A binder for this site on holo-[acyl-carrier-protein] synthase faces a chemically mixed surface. Arginines project from helices beside aliphatic and aromatic side chains, and a neighbouring glycine-rich loop exposes its backbone. Charged and polar groups give up favourable contacts with water when they are buried, so the problem is to cover the nonpolar surface while finding partners for the polar groups around it. The binding effects and structures described here come from prediction, not from measurement.

Target sequence: MNIQKKAETIAALQGREIPVIIGIGTDIVDNKRLYNILERVGERFLSRVYTPREIELCTNSKGLKAQSLAARFAGKEAVAKALGTGIGPVGWKEIEIVADASGAPTVKLTGKALEQARRQGICQTKISLSHTEEYSVAFVLLTG

Starting design, a 70-residue minibinder: MTEEEYEKYDYFFRDIKEFLKFAEKNKKNKKLRKDLKESAISFVELAEMSSNAEKYKRLIKRLKKFLKSL

The two are predicted to dock like this:
């Protein structure tokens, strides 16, 4: 038995607050509907909903990765639901969904979305994105 | 939130209302017709995809009426 490792684990737990779930959100997006919007009014839609970084992440040599955009749309809606506001009081671009080094989605909050999160004591946003050919879904957990 | 609070603090609700005000004033300006049409389509689609779509229901109806009038 490694007593030193056990002691180090206990000290880490004692020195750290246990996370509290403050909010949860989910959203489902019809991929075909988003694809149709991109075809009809893509530039206006993209500029209202997505940051330049998100557009860059969702673009490859073949063009826009529309399924990746649909998943991020669901993600932004899910975060706004978890905050308790929905989109409107907070803007789509204030909820930026990028990727970490492993490619996993991460959330960056700015503006009124960040203000709302701070008021609620939220320290972390956890997000999971998934899709089928027809739908994209997001699950969000806000902890503090 | 009340509707008055939504008008003050809901960015999207306010943006749609301001767009409609501008669009109705400029409805007959042929130089703006394409931009007005595309903007209205974008607002309708985004509002209908929103989880708060019910909040925008009356504004969606006004946007669609404006589109038909072009």
């Amino acid at each position: 038995m490694n007593i030193q490792k056990k002691a180090e684990t206990i000290a880490a737990l004692q020195g750290r607050e246990i996370p509290v779930i403050i909010g949860i959100g989910t959203d489902i997006v019809d991929n075909k509907r988003l694809y149709n919007i991109l075809e009809r009014v893509g530039e206006r839609f993209l500029s209202r909903v997505y940051t330049p970084r998100e557009i860059e992440l969702c673009t490859n040599s073949k063009g826009l990765k529309a399924q990746s955009l649909a998943a991020r749309f669901a993600g932004k809606e899910a975060v706004a639901k978890a905050l308790g506001t929905g989109i409107g009081p907070v803007g789509w671009k204030e909820i930026e969904i990028v990727a970490d080094a492993s490619g996993a989605p991460t959330v960056k909050l700015t503006g009124k979305a960040l203000e709302q999160a701070r008021r609620q004591g939220i320290c972390q946003t956890k997000i999971s994105l998934s899709h089928t050919e027809e739908y994209s879904v997001a699950f969000v957990l806000l902890t503090g | 939130m009340t509707e008055e609070e939504y008008e003050k603090y809901d960015y999207f609700f306010r943006d749609i209302k301001e767009f409609l005000k501008f669009a109705e004033k400029n409805k007959k300006n042929k130089k703006l017709r394409k931009d007005l049409k595309e903007s209205a389509i974008s607002f309708v689609e985004l509002a209908e995809m929103s989880s708060n779509a019910e909040k925008y229901k009356r504004l969606i109806k006004r946007l669609k009426k404006f589109l038909k009038s072009l």

In the starting model, the binder's third helix lies against the target's helical surface, which includes R33, I37, R40, V41, R44, F45 and R48. Binder residues 10 to 12, and the loop after the third helix, meet the target stretch from T85 to W92. Each trial makes one or more substitutions in the incumbent, the best design up to that point, and is compared with it.

## Trial 1: M49G

M49G ranks far lower than the starting design. Binder M49, in the third helix, rests against target R33, L34, I37 and F73, and with glycine there the complex cannot be modelled reliably. The loss probably reflects both the missing nonpolar side chain and glycine's tendency to destabilise helices. Methionine stays.

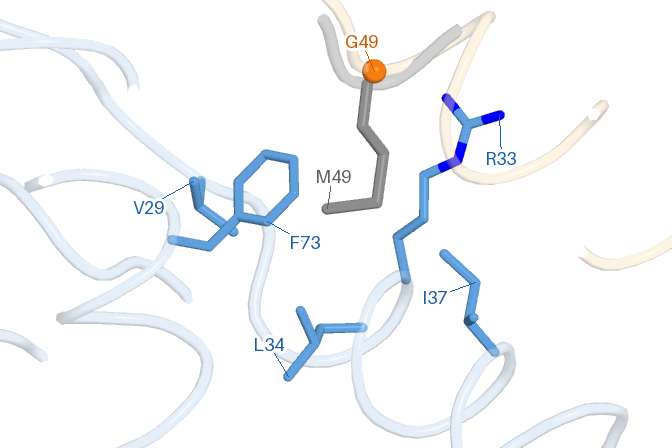
M49G, laid onto the earlier pose near target R33, L34, I37 and F73, with the old side chain in gray, the new residue in orange and target residues in blue. In every panel, a dashed line is a polar contact in that particular model; the description keeps to bonds found in a majority of the models.

## Trial 2: I41W

I41W is predicted to be harmless, ranking about level with the incumbent. In the binder's third helix, isoleucine touches target V41, whereas tryptophan lies against target R40. Binder E38 also loses contact with target V41. The position appears to have room for a large ring, but the exchange brings no clear gain and is not kept.

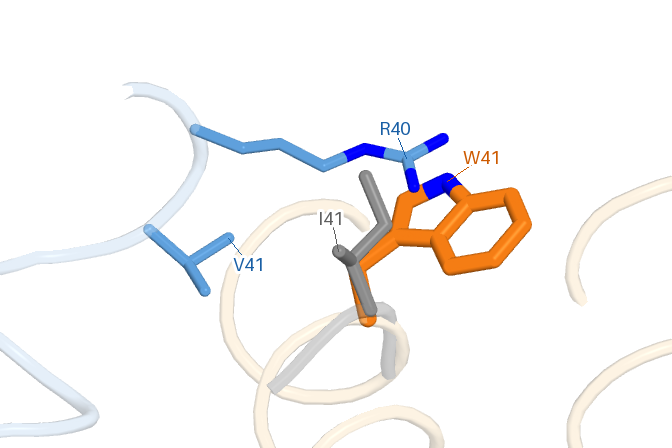
I41W beside target R40 and V41.

## Trial 3: S42V

With S42V, computed binding goes up by a large margin. Serine at this third-helix position reaches only target V41, while valine also meets target R44 and F45. Replacing a hydroxyl with a branched hydrocarbon plausibly fills a nonpolar gap between the helices. The gain comes even though binder S51 loses side-chain hydrogen bonds to target D27, E77 and K81. This variant becomes the incumbent.

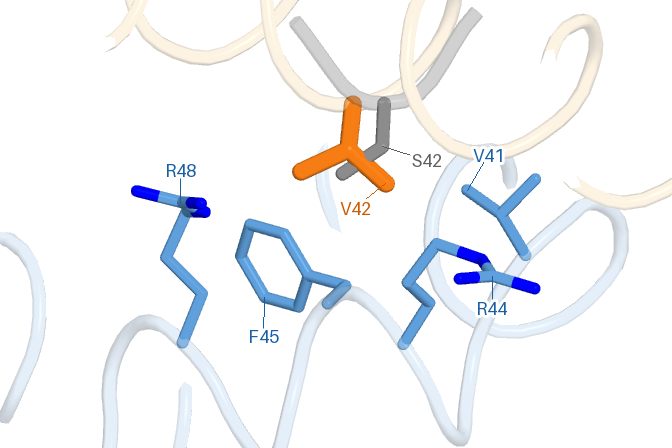
S42V with target V41, R44, F45 and R48.

## Trial 4: D35E

D35E ranks higher. Aspartate, earlier in the binder's third helix, both touches target R44 and forms a salt bridge with it. Glutamate keeps the contact but loses the bridge, so the contacts do not explain the improvement. Glutamate's greater preference for helices may contribute. D35E is carried forward alongside S42V.

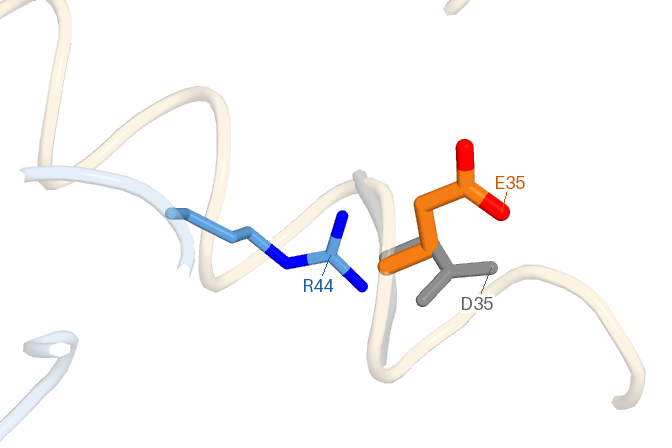
D35E next to target R44.

## Trial 5: E45Q

The E45Q variant is predicted to bind much more weakly. Binder E45, in the third helix, forms salt bridges with target R33 and R40 and lies against target I37. Glutamine has nearly the same shape but no charge, and the variant yields no dependable model of the complex. This suggests that the negative charge matters, and glutamate is retained.

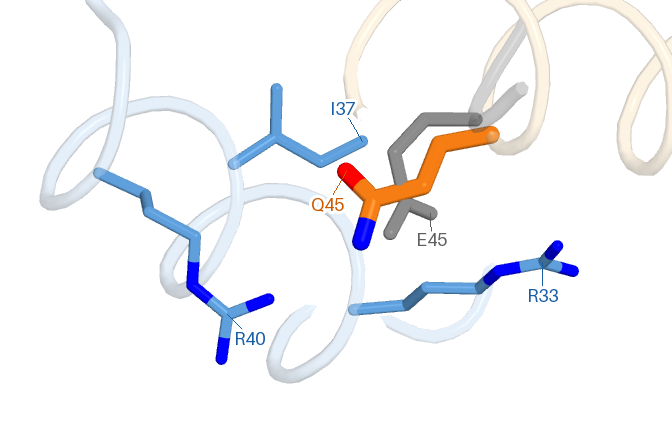
E45Q with target R33, I37 and R40.

## Trial 6: E45D

E45D also ranks far below the incumbent. Aspartate preserves the contact with target I37 and the salt bridge to target R40, but the bridge to target R33 disappears. Charge alone is evidently insufficient: the binder seems to need glutamate's extra methylene to engage both arginines. The incumbent is unchanged.

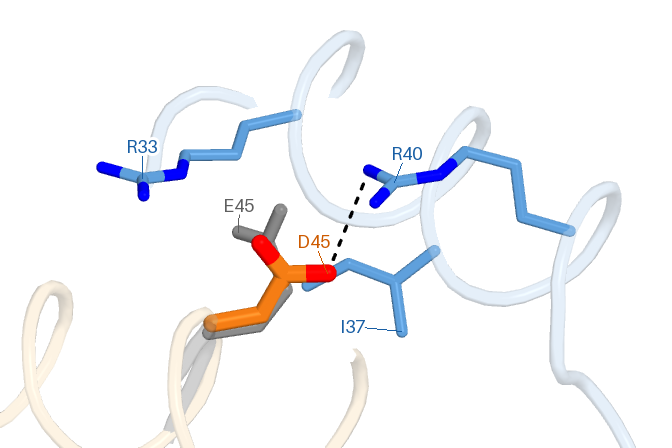
E45D among target R33, I37 and R40.

## Trial 7: L46V

Computed binding goes down sharply with L46V. Binder L46 extends from the third helix into a largely hydrophobic pocket formed by target F45, R48, V49, F73 and W92. The shorter valine reaches only F45 and W92, probably leaving the pocket underfilled. Binder V42 gains contact with target R48, and binder S51 regains hydrogen bonds to target D27 and K81, but these do not compensate. Leucine stays.

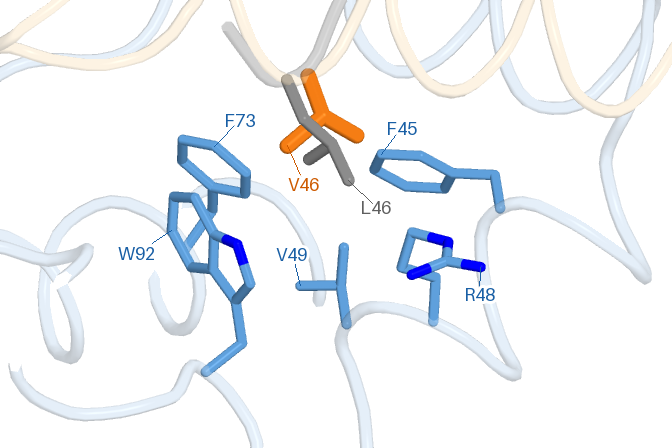
L46V with target F45, R48, V49, F73 and W92.

## Trial 8: E38W

E38W is predicted to be very harmful and is not kept. Tryptophan at this third-helix position still touches target V41 and R44, but cannot reproduce glutamate's salt bridge to R44. Although binder E35 picks up a bridge to that arginine, binder D15 loses its bridge to target R48. Binder Y11 also parts from target P89, and binder V42 from target F45. Both the lost charge and the disturbance from a bulky ring may be responsible.

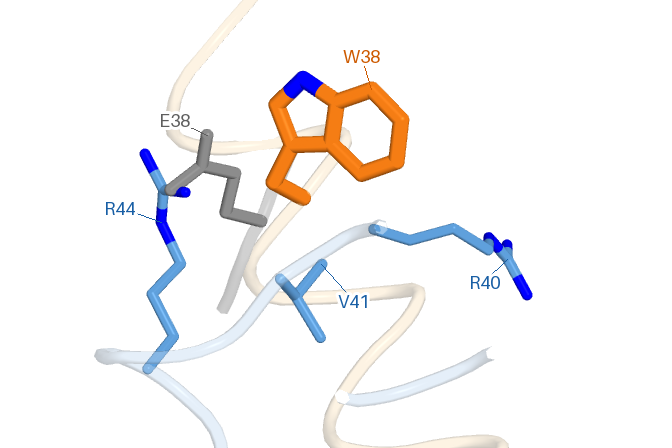
E38W near target R40, V41 and R44.

## Trial 9: E45R

The charge reversal E45R ranks far lower. It puts a positive side chain where the binder's glutamate paired with target R33 and R40, and no reliable bound arrangement emerges. Repulsion is a likely contributor, although the glutamine and aspartate variants suggest that losing the paired salt bridges is already costly. E45 remains.

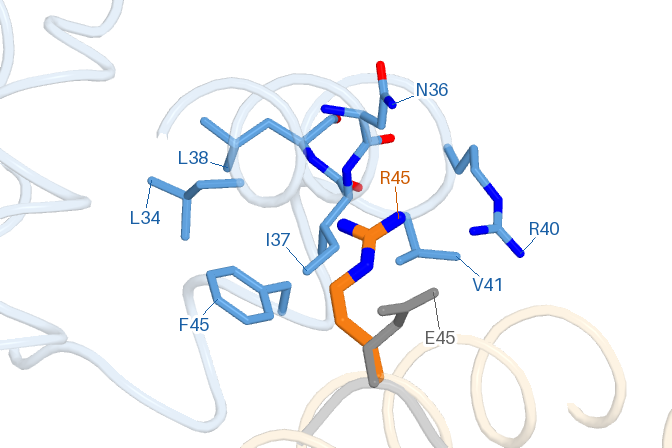
E45R, laid onto the earlier pose, with target residues including I37, R40 and V41.

## Trial 10: Y9H

Y9H leaves computed binding essentially unchanged. Position 9 lies in the binder's first helix, and tyrosine and histidine alike only graze target P89. A residue this peripheral probably contributes little with either ring. The incumbent keeps its tyrosine.

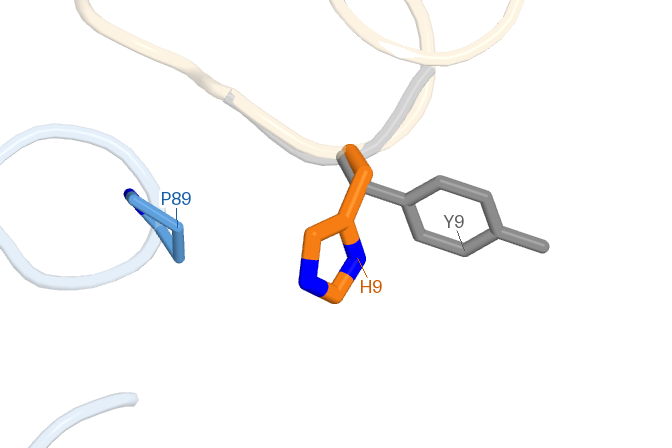
Y9H beside target P89.

## Trial 11: L46G

With L46G, the binder is predicted to bind far more weakly. Glycine makes only marginal contact with target F45, F73 and W92 in the pocket that leucine filled, and the binder shifts. Binder D10 and Y11 lose their hold on target G88 and P89, including the backbone hydrogen bond from Y11 to G88. Binder F13 now meets target R48, while binder D15 moves against target V90 and near the like-charged target E94. Together with L46V, this suggests that leucine anchors the interface, and it is retained.

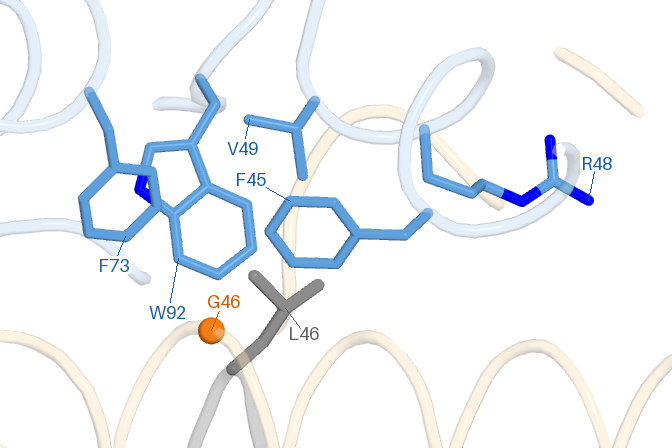
L46G with target F45, R48, V49, F73 and W92.

## Trial 12: Y11E and I41E

Together, Y11E and I41E rank lower, and neither is kept. At position 11, in the binder's second helix, glutamate preserves the backbone hydrogen bond to target G88 but gives up tyrosine's contact with target P89, which binder D10 now touches. It gains a salt bridge to target K112 while approaching the negative target E94. At binder position 41, glutamate only brushes target R40 and V41, where isoleucine rested against V41. This trial alone cannot apportion the loss.

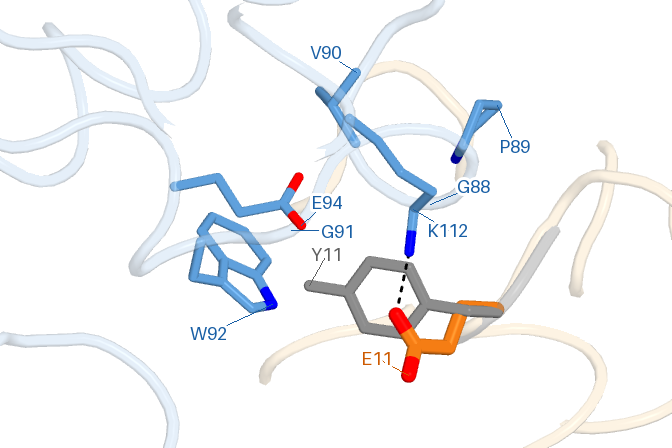
Y11E with target G88, P89, E94 and K112.

## Trial 13: M49Y

M49Y sends computed binding down steeply. In the incumbent, binder M49 contacts target R33 and F73. Tyrosine keeps these, adds target V29 and hydrogen-bonds to the backbone of target I28, while binder S51 loses contact with target K81. The contacts do not readily account for so large a drop. Since glycine also fares poorly, the site may suit a flexible, medium-sized side chain better than a rigid ring. Methionine stays.

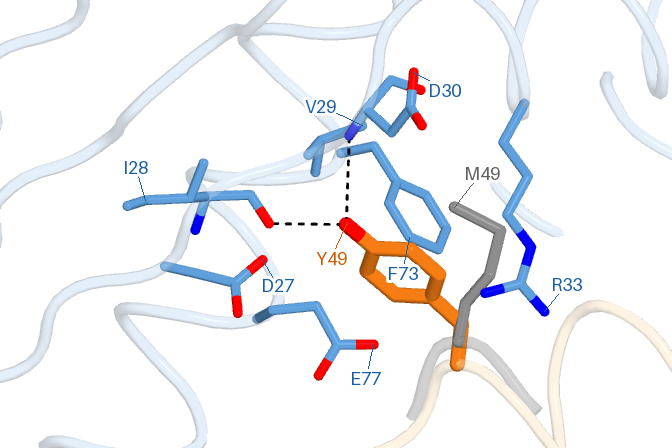
M49Y with target I28, V29, R33 and F73.

## Trial 14: E35S and I41E

The combination of E35S and I41E is predicted to be highly harmful. It removes the binder side chains that lay against target R44 and V41, respectively, and the resulting complex is too uncertain for its contacts to be read. Serine is shorter than glutamate, uncharged and less favourable in a helix, but the two substitutions are not separated here. Both are discarded.

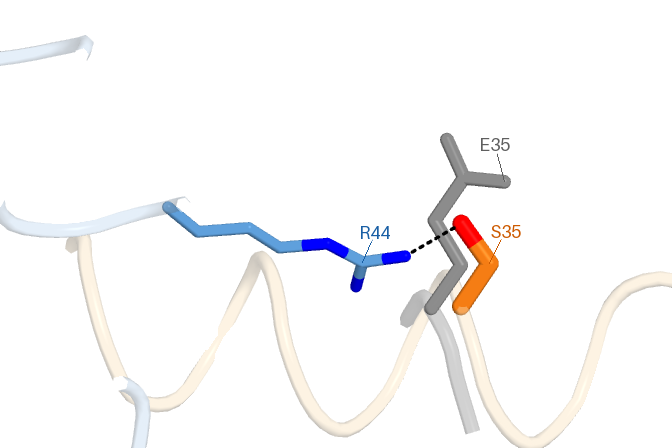
E35S near target R44.

## Trial 15: I41E

On its own, I41E ranks lower and is not adopted. Isoleucine's contact with target V41 gives way to glancing contacts with target R40 and V41, with no salt bridge. Given that tryptophan is tolerated, the position seems to prefer a hydrophobic side chain that can lie against the target helix. I41E could account for the decline in trial 12, whereas the larger fall in trial 14 suggests an added cost from E35S.

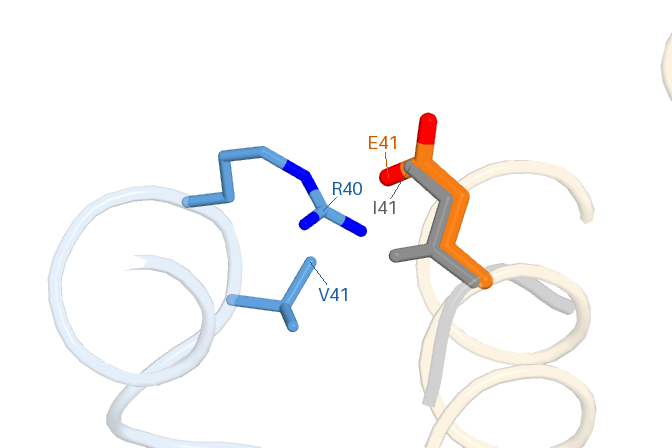
I41E beside target R40 and V41.

## Trial 16: S50Y

S50Y is predicted to weaken binding greatly. Binder S50, in the loop after the third helix, only skims target E77 and I87. Tyrosine presses against target E77, G86 and I87 and hydrogen-bonds to the I87 backbone, and binder M49 regains contact with target I37. However, binder N52 loses its hydrogen bonds to the backbone of target T85 and I87, and binder S51 leaves target K81. The ring may crowd its neighbours out of their interactions, so serine stays as the better-ranked residue.

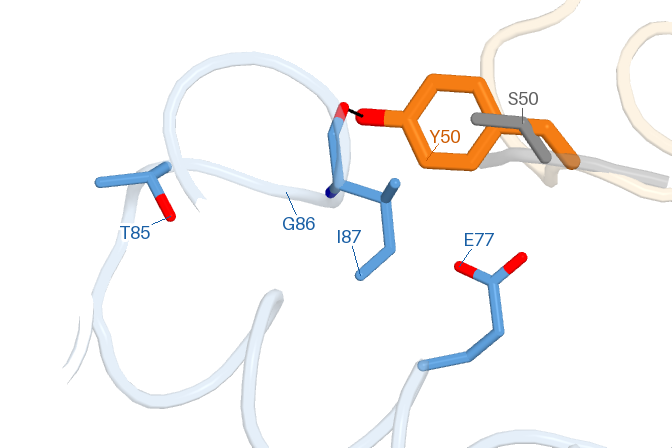
S50Y with target E77, T85, G86 and I87.

## Trial 17: D10E

The conservative substitution D10E ranks far lower. Aspartate, in the loop before the binder's second helix, lies against target G88, whereas glutamate meets target P89. Binder Y11 gains a hydrogen bond to target E94 and binder F13 touches target G88, but binder Y56 loses its hydrogen bond to the backbone of target I87. The longer side chain may alter how the target loop is held, though the contacts leave the size of the drop unexplained. Aspartate is retained.

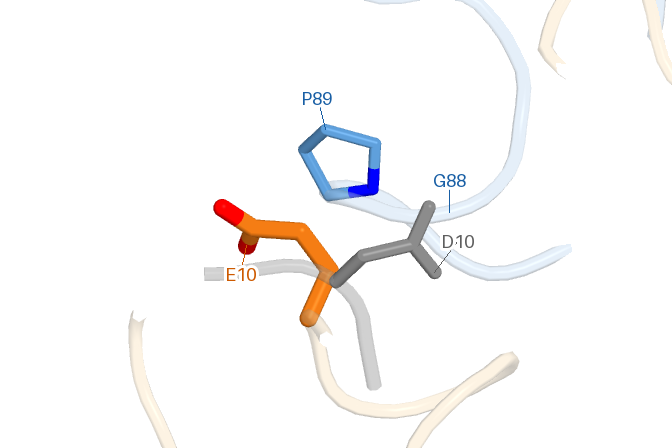
D10E next to target G88 and P89.

## Trial 18: S50I

Computed binding goes down heavily with S50I. Isoleucine lies against target I87 and W92, where serine made little contact, and binder S51 recovers hydrogen bonds to target D27 and K81. Yet binder N52 and Y56 lose their hydrogen bonds to the target backbone, N52 at T85 and I87 and Y56 at I87. Both larger residues tried at binder position 50 thus disrupt the N52 bonds, suggesting that the position needs to stay small. The incumbent stands.

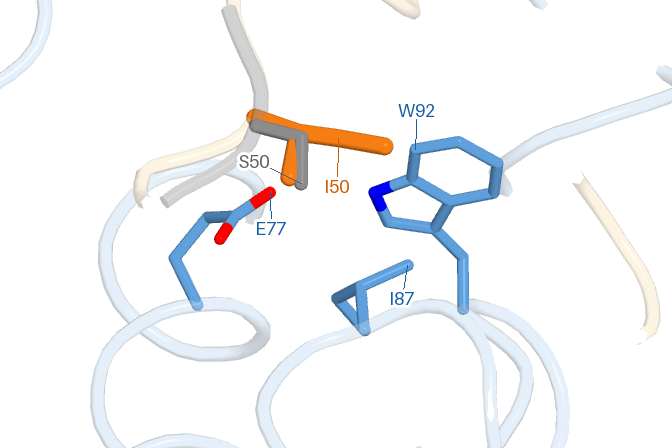
S50I with target E77, I87 and W92.

## Trial 19: Y11F and S39D

The variant carrying Y11F and S39D is predicted to bind more tightly. Binder F11 keeps the backbone hydrogen bond to target G88 and, lacking tyrosine's hydroxyl, trades contact with target P89 for contact with target G88, V90, G91 and W92. In the third helix, binder S39 scarcely reached target R44, whereas aspartate lies against it and forms a salt bridge. Better ring contact and the added charge pair are both plausible causes, and neither is tested alone. Both substitutions are carried forward.

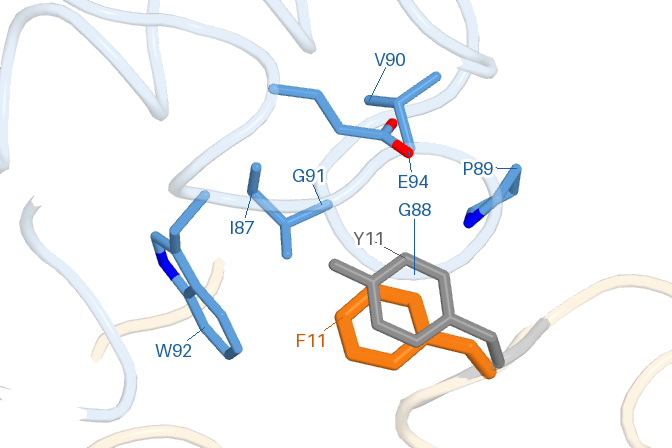
Y11F with target G88, P89, V90, G91 and W92.

## The resulting design

The best design overall carries Y11F, D35E, S39D and S42V. It ranks far higher than the starting design, and its interface is predicted with confidence.

Final sequence: MTEEEYEKYDFFFRDIKEFLKFAEKNKKNKKLRKELKEDAIVFVELAEMSSNAEKYKRLIKRLKKFLKSL

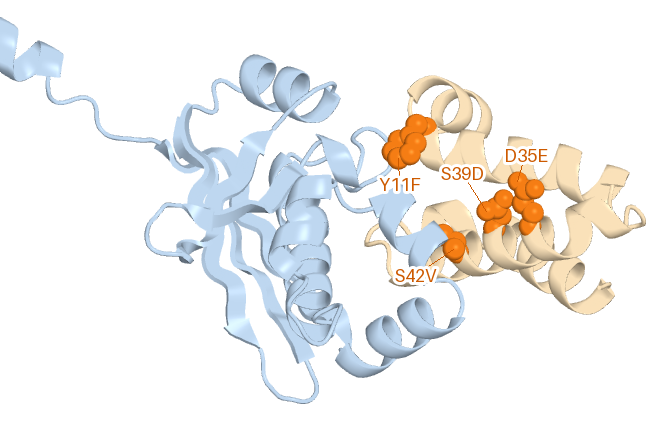
The final complex, with the target in pale blue, the binder in pale orange and the side chains that differ from the start as orange spheres.

## What the predictions favor

The predictions favor a hydrophobic core on the binder's third helix. Binder L46 fills the pocket lined by target F45, V49, F73 and W92, valine outperforms serine at binder position 42, and binder M49 covers target R33 and F73. Binder position 41 accepts isoleucine or tryptophan.

Around this core, they favor acidic side chains that reach the target's arginines. Binder position 45 needs both the charge and the length of glutamate to bridge target R33 and R40. Binder E38 and E35 are the preferred residues tried beside target R44, and D39 joins them in the best design, although its benefit cannot be separated from that of F11.

Along the target's glycine-rich loop, the favored arrangement has binder D10 against target G88, an aromatic ring at binder position 11, and a small residue at binder position 50 that leaves N52 and Y56 free to hydrogen-bond to the target backbone.

The substitutions to avoid are those that shrink binder L46 or M49, put a ring at binder positions 38 or 49, enlarge S50, lengthen D10, replace E45 or place an acid at position 41. Added contacts alone are a poor guide on this target, since several variants gain them and still rank far lower.